The site on this target posed a mixed chemical problem. Greasy and aromatic side chains, which reward close nonpolar contact, sat beside arginine, lysine and glutamate, which punish a misplaced charge. A small binder had to cover the first kind of surface without burying the wrong group against the second. The target was a bacterial DinB family protein, and the sequence below may be one domain of it. The binder was a 70-residue minibinder. Structures and outcomes alike were computed, not measured: each change in binding reflects how favorably a structure prediction model judged that variant's interface.

Target sequence: MLTKDDLLQSLLAECDIAVHLFGKLPAGAMDYRPSENQRTTRELLQYLGFCGIGALSAMTDGNWDGYQAWAERLGKRSVDDFVSTMEEQKAALTEAFAQLTEDDMLRDATLPVGTVVSLERALMETALKWLVGYRMQLFLYAKAAGNDEIWTPDCWVGVSMPRDAAPAE

Starting binder sequence: MKLSKEELIALMDEFNEAFDALVEKKGGKESPFLRSMRESIGKMIDEDKLEDIDEEFLYDMIFEMKAEIQ

On the target, the nonpolar part of the site included Ala58, Met59, Trp64, Tyr67 and Trp130, along with a loop at Pro112 and Val113. The charged and polar part included Arg33, Gln38, Arg39 and Glu43, with Glu72 and Lys76 further along. The binder offered three helices. Leu22 and Lys26 lay on the first, residues 33 to 44 on the second, and residues 56 to 68 on the third. The model could not place the starting binder on the target with confidence, so early contacts have to be read with caution.

**Mutant 1: Tyr59Arg**

The mutation Tyr59Arg, on the binder's third helix, was predicted to leave binding about where it was, and the starting design remained the current lead. Tyr59 had no dependable placement against the target, and Arg59 made no lasting contact with it either. An aromatic side chain had been exchanged for a charged one, yet a residue that does not touch the target would be expected to have little direct effect.

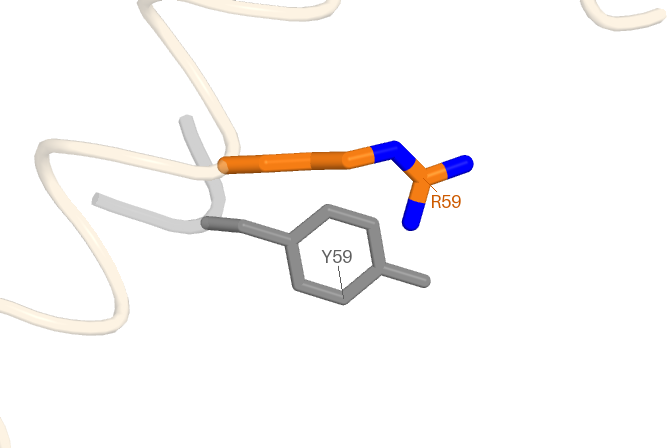
Close-up of Tyr59Arg, with the old side chain in gray and the new one in orange; target residues would be blue, but none is close enough to be drawn. Each close-up shows one of several predicted models, with close polar atoms joined by dashes; the discussion ignores those that don't recur across predictions.

**Mutant 2: Glu64Arg**

Glu64Arg, also on the third helix, was predicted to impair binding, so it was not kept. The swap reversed the side chain's charge from negative to positive. Neither Glu64 nor Arg64 was placed with confidence, however, so the contacts did not explain the drop.

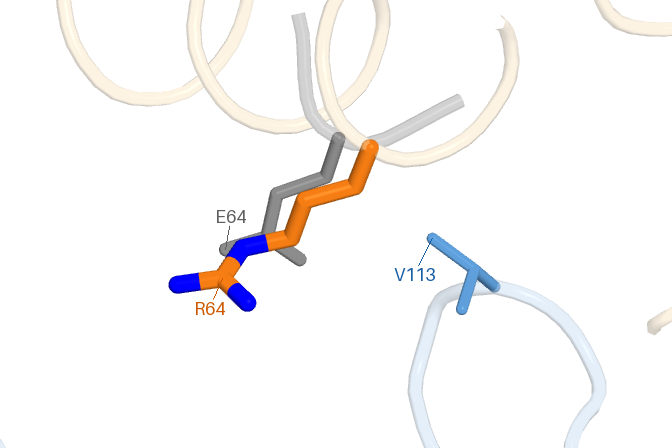
Close-up of Glu64Arg, with target residue Val113 drawn.

**Mutant 3: Phe33Tyr**

Phe33Tyr, at the start of the binder's second helix, underperformed the current lead in silico and was set aside. The mutation kept the aromatic ring and added a polar hydroxyl group. That extra polarity may have suited a largely nonpolar neighborhood poorly, but neither version had a trustworthy placement, so this remains a weak inference.

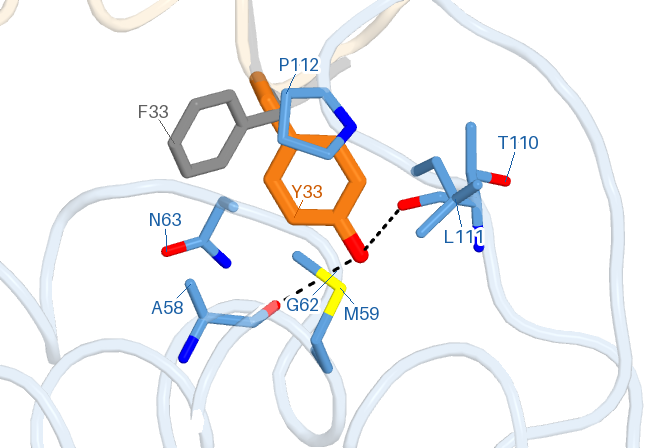
Close-up of Phe33Tyr, with target residues Ala58, Met59, Gly62, Asn63, Thr110, Leu111 and Pro112 drawn.

**Mutant 4: Leu34Met**

Leu34Met, one position further along the second helix, ranked higher than the starting design and became the current lead. Leu34 had no confident placement, whereas Met34 rested against the target's Pro112. A nonpolar side chain suits proline, but leucine is nonpolar too, so the contact alone did not show why methionine was preferred.

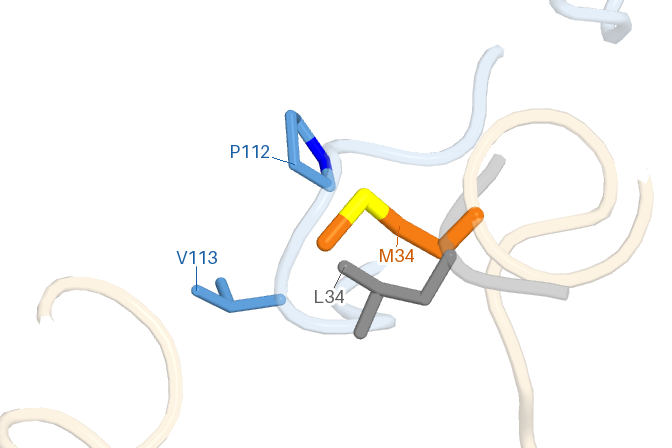
Close-up of Leu34Met, with target residues Pro112 and Val113 drawn.

**Mutant 5: Glu56Tyr**

Glu56Tyr, at the start of the third helix, was predicted to improve binding by a large margin, and it was carried forward with Met34. Glu56 had formed a salt bridge with the target's Arg39, but it also sat near Glu43, another negative charge. Tyr56 hydrogen-bonded to Arg33 and Glu43 and lay against Gln38, Arg39 and Glu43. Elsewhere, the binder's Phe57 lost its contact with Tyr47, and Glu64 lost its contact with Val113. The likely reason for the gain is that a neutral side chain, both aromatic and polar, removed the clash of like charges while still bonding to the charged residues around it.

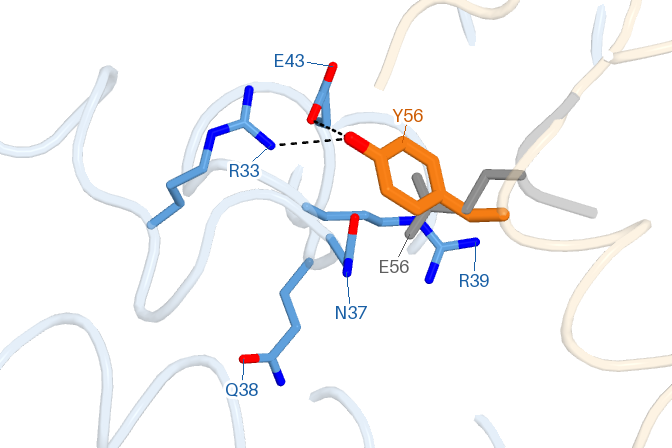
Close-up of Glu56Tyr, with target residues Arg33, Asn37, Gln38, Arg39 and Glu43 drawn.

**Mutant 6: Phe33Thr, Met37Phe and Phe57Ser**

Phe33Thr and Met37Phe on the second helix were combined with Phe57Ser on the third. Together they were expected to hurt binding badly, and none was kept. In the current lead, Phe33 touched Ala58, Asn63, Trp64 and Tyr67, and its backbone hydrogen-bonded with the backbone of Gly62. Met37 lay against Trp64, and Phe57 met Trp64, Tyr67 and Trp130. After the mutations, none of the three positions had a confident placement. Replacing two large aromatics with small polar residues probably cost nonpolar contact, but the blame cannot be divided among the three.

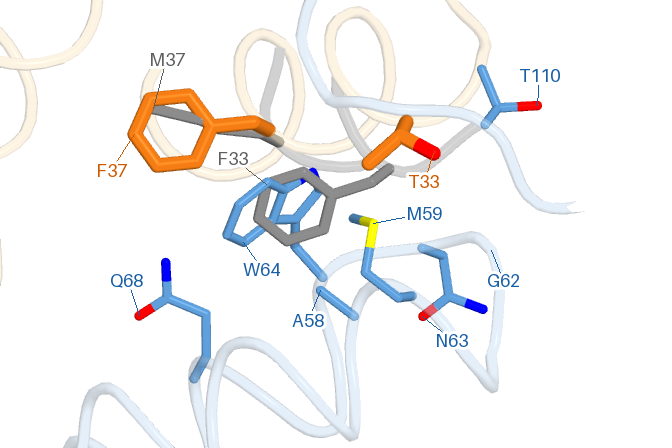
Close-up of Phe33Thr and Met37Phe, with target residues Ala58, Met59, Gly62, Asn63, Trp64, Gln68 and Thr110 drawn.

**Mutant 7: Ser31Ala, Phe33Leu and Tyr59Arg**

This mutant joined Ser31Ala, in the loop before the second helix, with Phe33Leu and Tyr59Arg. It outperformed the current lead in silico, and all three mutations were carried forward. The residue at position 31 moved its contact from Pro112 to Val113. Leu33 touched Gly62, Asn63, Trp64 and Pro112, and its backbone hydrogen-bonded to Trp64, in place of Phe33's earlier contacts. Position 59 still made no lasting contact. Some contacts disappeared: Lys26 lost a hydrogen bond to Thr115, and Pro32 no longer met Gly62 or Thr110. The new nonpolar contacts may have outweighed those losses, but the gain belongs to the set, not to any one mutation.

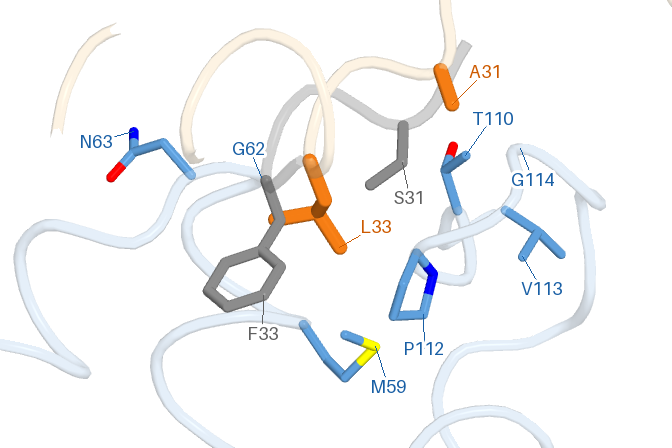
Close-up of Phe33Leu and Ser31Ala, with target residues Met59, Gly62, Asn63, Thr110, Pro112, Val113 and Gly114 drawn.

**Mutant 8: Lys26Arg**

Lys26Arg, on the first helix, ranked level with the current lead and was not adopted. Lys26 had only grazed Val113. Arg26 hydrogen-bonded to the backbone of Val113 and lay against Gly114, while Met34 also gained contact with Val113. In exchange, the binder's Leu22 lost its own contact with Val113. One reading is that the new polar contact was offset by the lost nonpolar one.

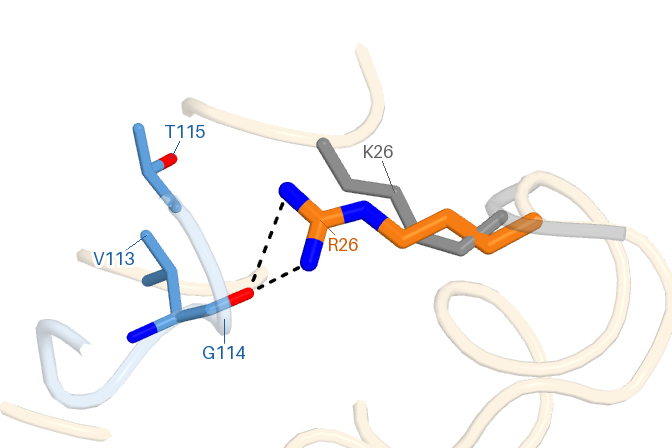
Close-up of Lys26Arg, with target residues Val113, Gly114 and Thr115 drawn.

**Mutant 9: Glu68Val**

Glu68Val, near the end of the third helix, was predicted to make no real difference, and Glu68 stayed. Both side chains lay against the target's Val113. Valine is the more natural nonpolar partner, yet the swap brought no predicted gain, which suggests that this contact counted for little.

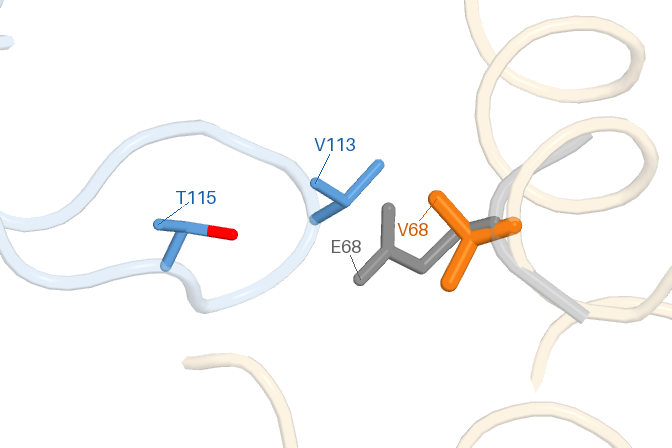
Close-up of Glu68Val, with target residues Val113 and Thr115 drawn.

**Mutant 10: Leu33Thr**

Leu33Thr was predicted to impair binding severely, and Leu33 was retained. Leu33 had touched Gly62, Asn63, Trp64 and Pro112, with a hydrogen bond from its backbone to Trp64. Thr33 kept only Gly62 and Trp64 and lost that hydrogen bond, and Ala31 lost its contact with Val113. Threonine is smaller and more polar than leucine, so it probably offered too little nonpolar surface here. Because this mutation was made alone, the loss can be assigned to it.

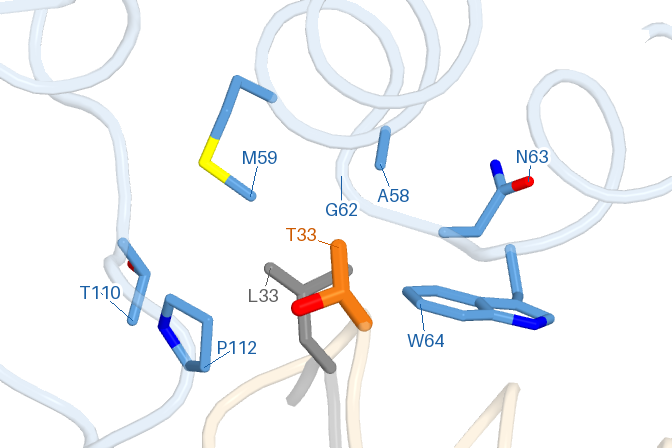
Close-up of Leu33Thr, with target residues Ala58, Met59, Gly62, Asn63, Trp64, Thr110 and Pro112 drawn.

**Mutant 11: Ser40Val**

Ser40Val, further along the second helix, came out even with the current lead and was not taken up. Ser40 had made no lasting contact, while Val40 reached the target's Gln68. A nonpolar side chain against a polar one probably offers little, which would fit the flat result.

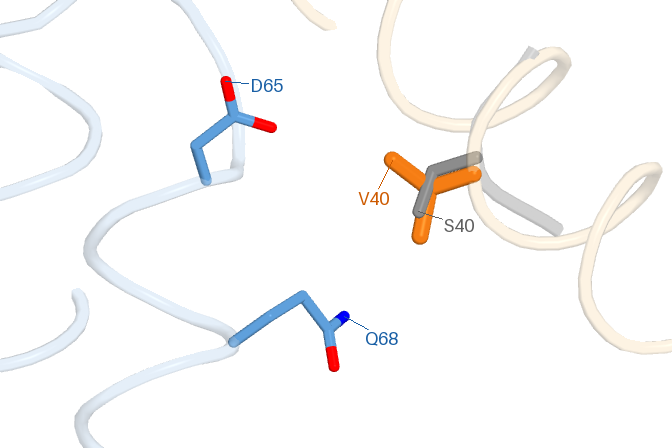
Close-up of Ser40Val, with target residues Asp65 and Gln68 drawn.

**Mutant 12: Lys43Arg**

Lys43Arg, on the same helix, was expected neither to help nor to hurt, and the current lead stood. Neither side chain held a steady contact with the target. Both are positively charged, so even the local charge was unchanged.

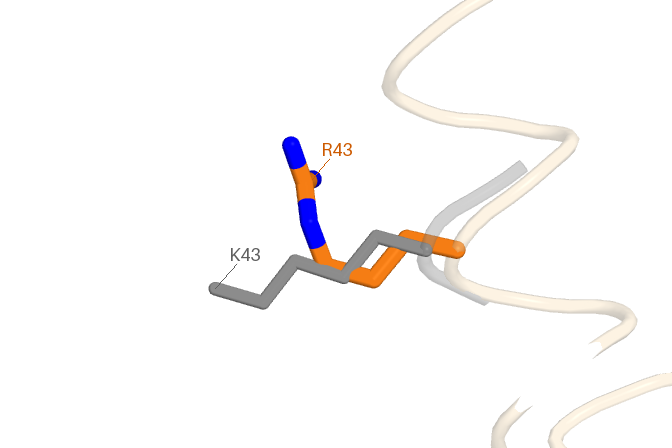
Close-up of Lys43Arg, with no target residue close enough to be drawn.

**Mutant 13: Met34Leu**

Met34Leu, which restored the starting residue at this position, ranked lower than the current lead, so Met34 stayed. Met34 had touched Pro112, while Leu34 touched both Pro112 and Val113. The listed contacts therefore did not explain the drop. The result did agree with the earlier swap in the other direction: methionine was favored over leucine both times.

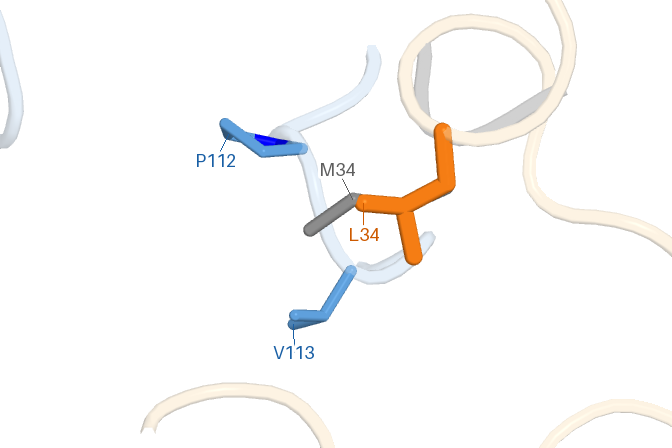
Close-up of Met34Leu, with target residues Pro112 and Val113 drawn.

**Mutant 14: Glu64Pro**

Glu64Pro, within the third helix, was expected to hurt binding and was dropped. Glu64 had made only light contact with Pro112 and Val113, and Pro64 kept just a slight touch on Val113. So small a change in contact seems unlikely to be the whole story. Proline fits poorly inside a helix, so strain in the binder itself is a plausible cause.

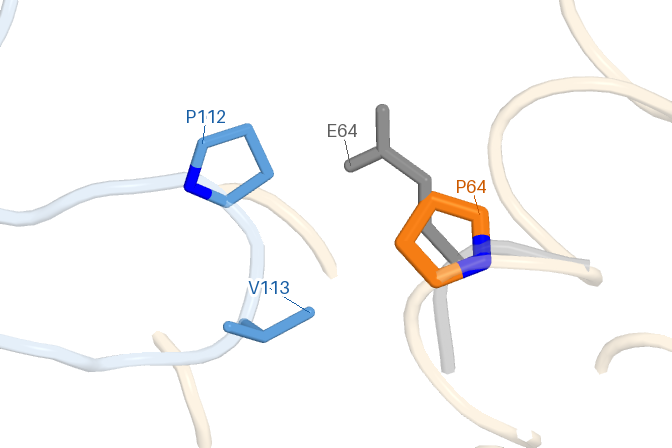
Close-up of Glu64Pro, with target residues Pro112 and Val113 drawn.

**Mutant 15: Leu33Phe, Met34Leu and Met37Ala**

Leu33Phe, Met34Leu and Met37Ala, all on the second helix, were made together and underperformed in silico; the current lead was unchanged. Phe33 reached Ala58, Asn63, Trp64, Tyr67 and Pro112, but contact with Gly62 and the backbone hydrogen bond to Trp64 were gone. Leu34 touched Pro112 and Val113, and Ala37 still met Trp64. Ser40 and Ile41 gained contact with Trp64. Meanwhile Ser36 lost Asn63, Phe57 lost Trp130, and Met61 lost Pro112. Met34Leu had also ranked lower alone, so it may have contributed, but the shares of the other two remain unknown.

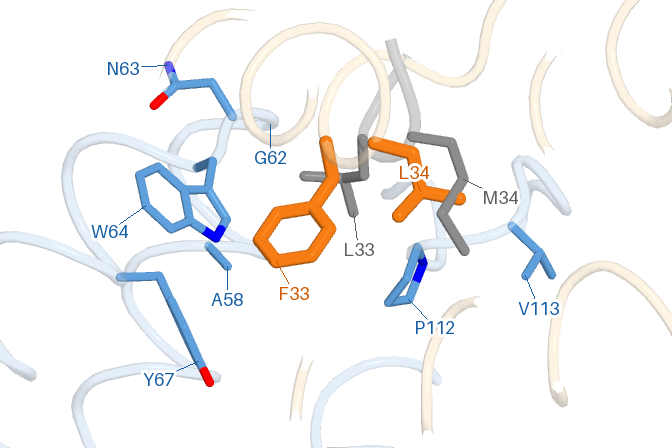
Close-up of Leu33Phe and Met34Leu, with target residues Ala58, Gly62, Asn63, Trp64, Tyr67, Pro112 and Val113 drawn.

**Mutant 16: Met1Tyr, Met34Lys and Met44Asn**

Met1Tyr at the binder's start was combined with Met34Lys and Met44Asn on the second helix. The trio ranked far lower than the current lead and was rejected. Met1 had lightly touched Arg33 and Glu43, Met34 had met Pro112, and Met44 had met Gln68. All three positions lost their confident placement. Putting a charged and a polar side chain where two nonpolar ones had made contact may have weakened the interface, but the mutations cannot be judged separately.

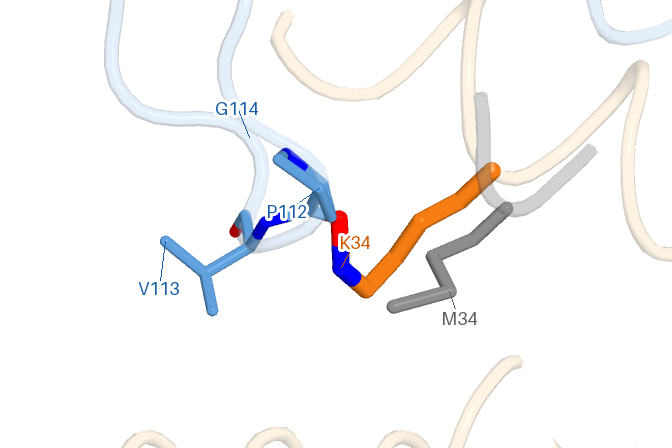
Close-up of Met34Lys, with target residues Pro112, Val113 and Gly114 drawn.

**Mutant 17: Lys26Leu**

Lys26Leu, on the first helix, was predicted to bind about as well as the current lead, which kept its lysine. Both side chains only brushed Val113. Removing the positive charge made no clear difference, and Lys26Arg, which kept it, had been equally neutral. Charge at this position therefore seemed to matter little.

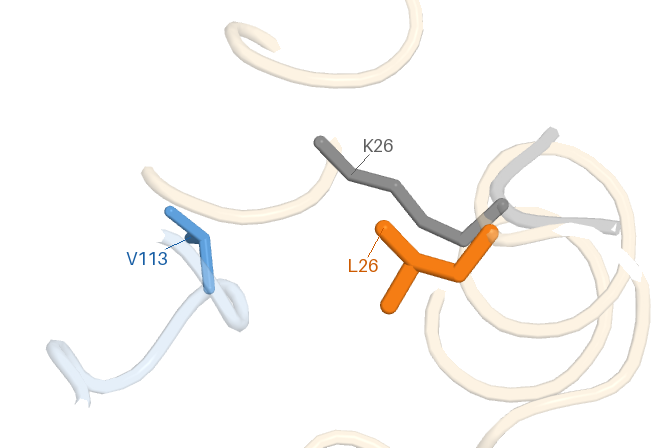
Close-up of Lys26Leu, with target residue Val113 drawn.

**Mutant 18: Ser4Asn, Ser40Val and Lys43Arg**

Ser4Asn, near the binder's start, was made with Ser40Val and Lys43Arg on the second helix. The set was predicted to perform on a par with the current lead, and none of it was carried forward. Positions 4 and 43 made no lasting contact before or after, and Val40 again touched Gln68. The result matched the neutral outcomes of Ser40Val and Lys43Arg when each was made alone.

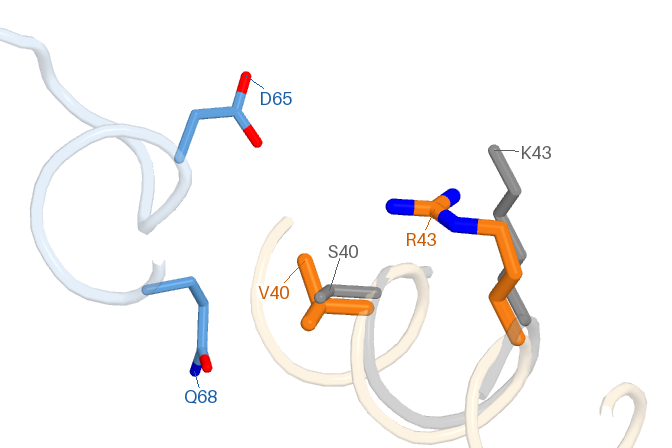
Close-up of Ser40Val and Lys43Arg, with target residues Asp65 and Gln68 drawn.

**Mutant 19: Leu22Arg, Asp54Ala and Tyr56Phe**

Leu22Arg on the first helix, Asp54Ala in the loop before the third, and Tyr56Phe were made together. The combination was predicted to impair binding greatly, so the current lead held. Leu22 had touched Val113, Asp54 had formed a salt bridge with Arg39, and Tyr56 had hydrogen-bonded to Arg33 and Glu43 while lying against Gln38, Arg39 and Glu43. None of the three replacements was placed with confidence. The mutations removed groups capable of a salt bridge and of hydrogen bonds, a likely cost beside so many charges, but no single one can be held responsible.

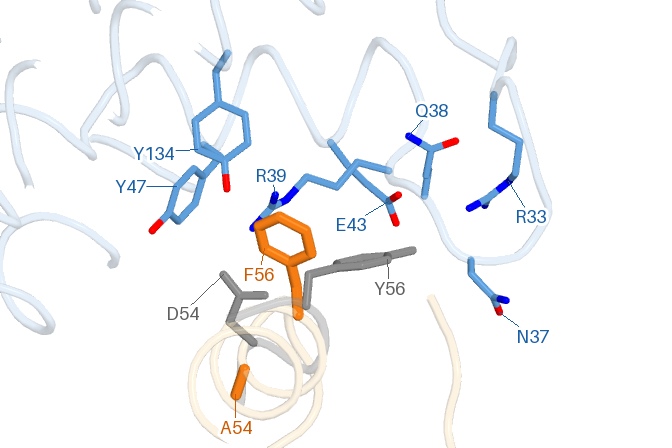
Close-up of Tyr56Phe and Asp54Ala, with the variant laid onto the earlier design's pose and target residues Arg33, Asn37, Gln38, Arg39, Glu43, Tyr47 and Tyr134 drawn.

**The final design**

The best design overall was the lead established by mutant 7. It carried Ser31Ala, Phe33Leu, Leu34Met, Glu56Tyr and Tyr59Arg, and it ranked far higher than the starting binder. Its predicted interface was a confident one.

Final binder sequence: MKLSKEELIALMDEFNEAFDALVEKKGGKEAPLMRSMRESIGKMIDEDKLEDIDEYFLRDMIFEMKAEIQ

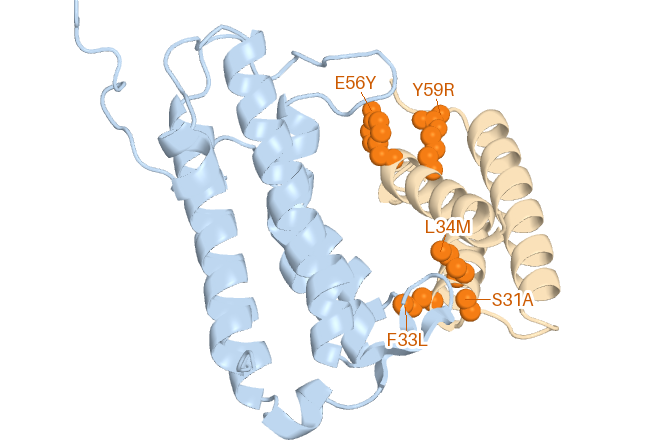
The whole final complex, with the target in pale blue, the binder in pale orange, and the side chains that differ from the start shown as orange spheres.

**What this target wants from a binder**

The predictions favored a binder that met the target's two surfaces with two kinds of chemistry. Against the charged patch of Arg33, Arg39 and Glu43, they favored tyrosine at position 56, a neutral aromatic that can also hydrogen-bond. Glutamate there was much weaker, probably because it faced Glu43. Asp54 paired with Arg39 and Asp52 with Lys76, so acids looked suitable at both, although Asp52 also sat near Glu72 and neither was tested alone.

Against Trp64 and its neighbors, position 33 needed a nonpolar side chain. Leucine was strongly favored over threonine, while its advantage over phenylalanine was seen only alongside other changes. Phe57 and Met37 also covered Trp64, and Ser36 hydrogen-bonded to its backbone. Keeping them is sensible, though the evidence for Phe57 and Met37 came only from combinations, and Ser36 was never changed.

Near Pro112 and Val113, methionine at position 34 was favored over leucine in both directions, for reasons the contacts left open. Leu22, Ala31 and Met61 added nonpolar contact there. Glu64 was best left alone, since arginine and proline both ranked lower.

Positions 26, 40, 43 and 68 tolerated the changes tried, so they are poor places to look for large gains but may be useful when other properties need adjusting. The main things to avoid were a negative charge facing Glu43, a small polar residue at position 33, and proline within the third helix. Several disruptive changes made at once also taught little about any one of them.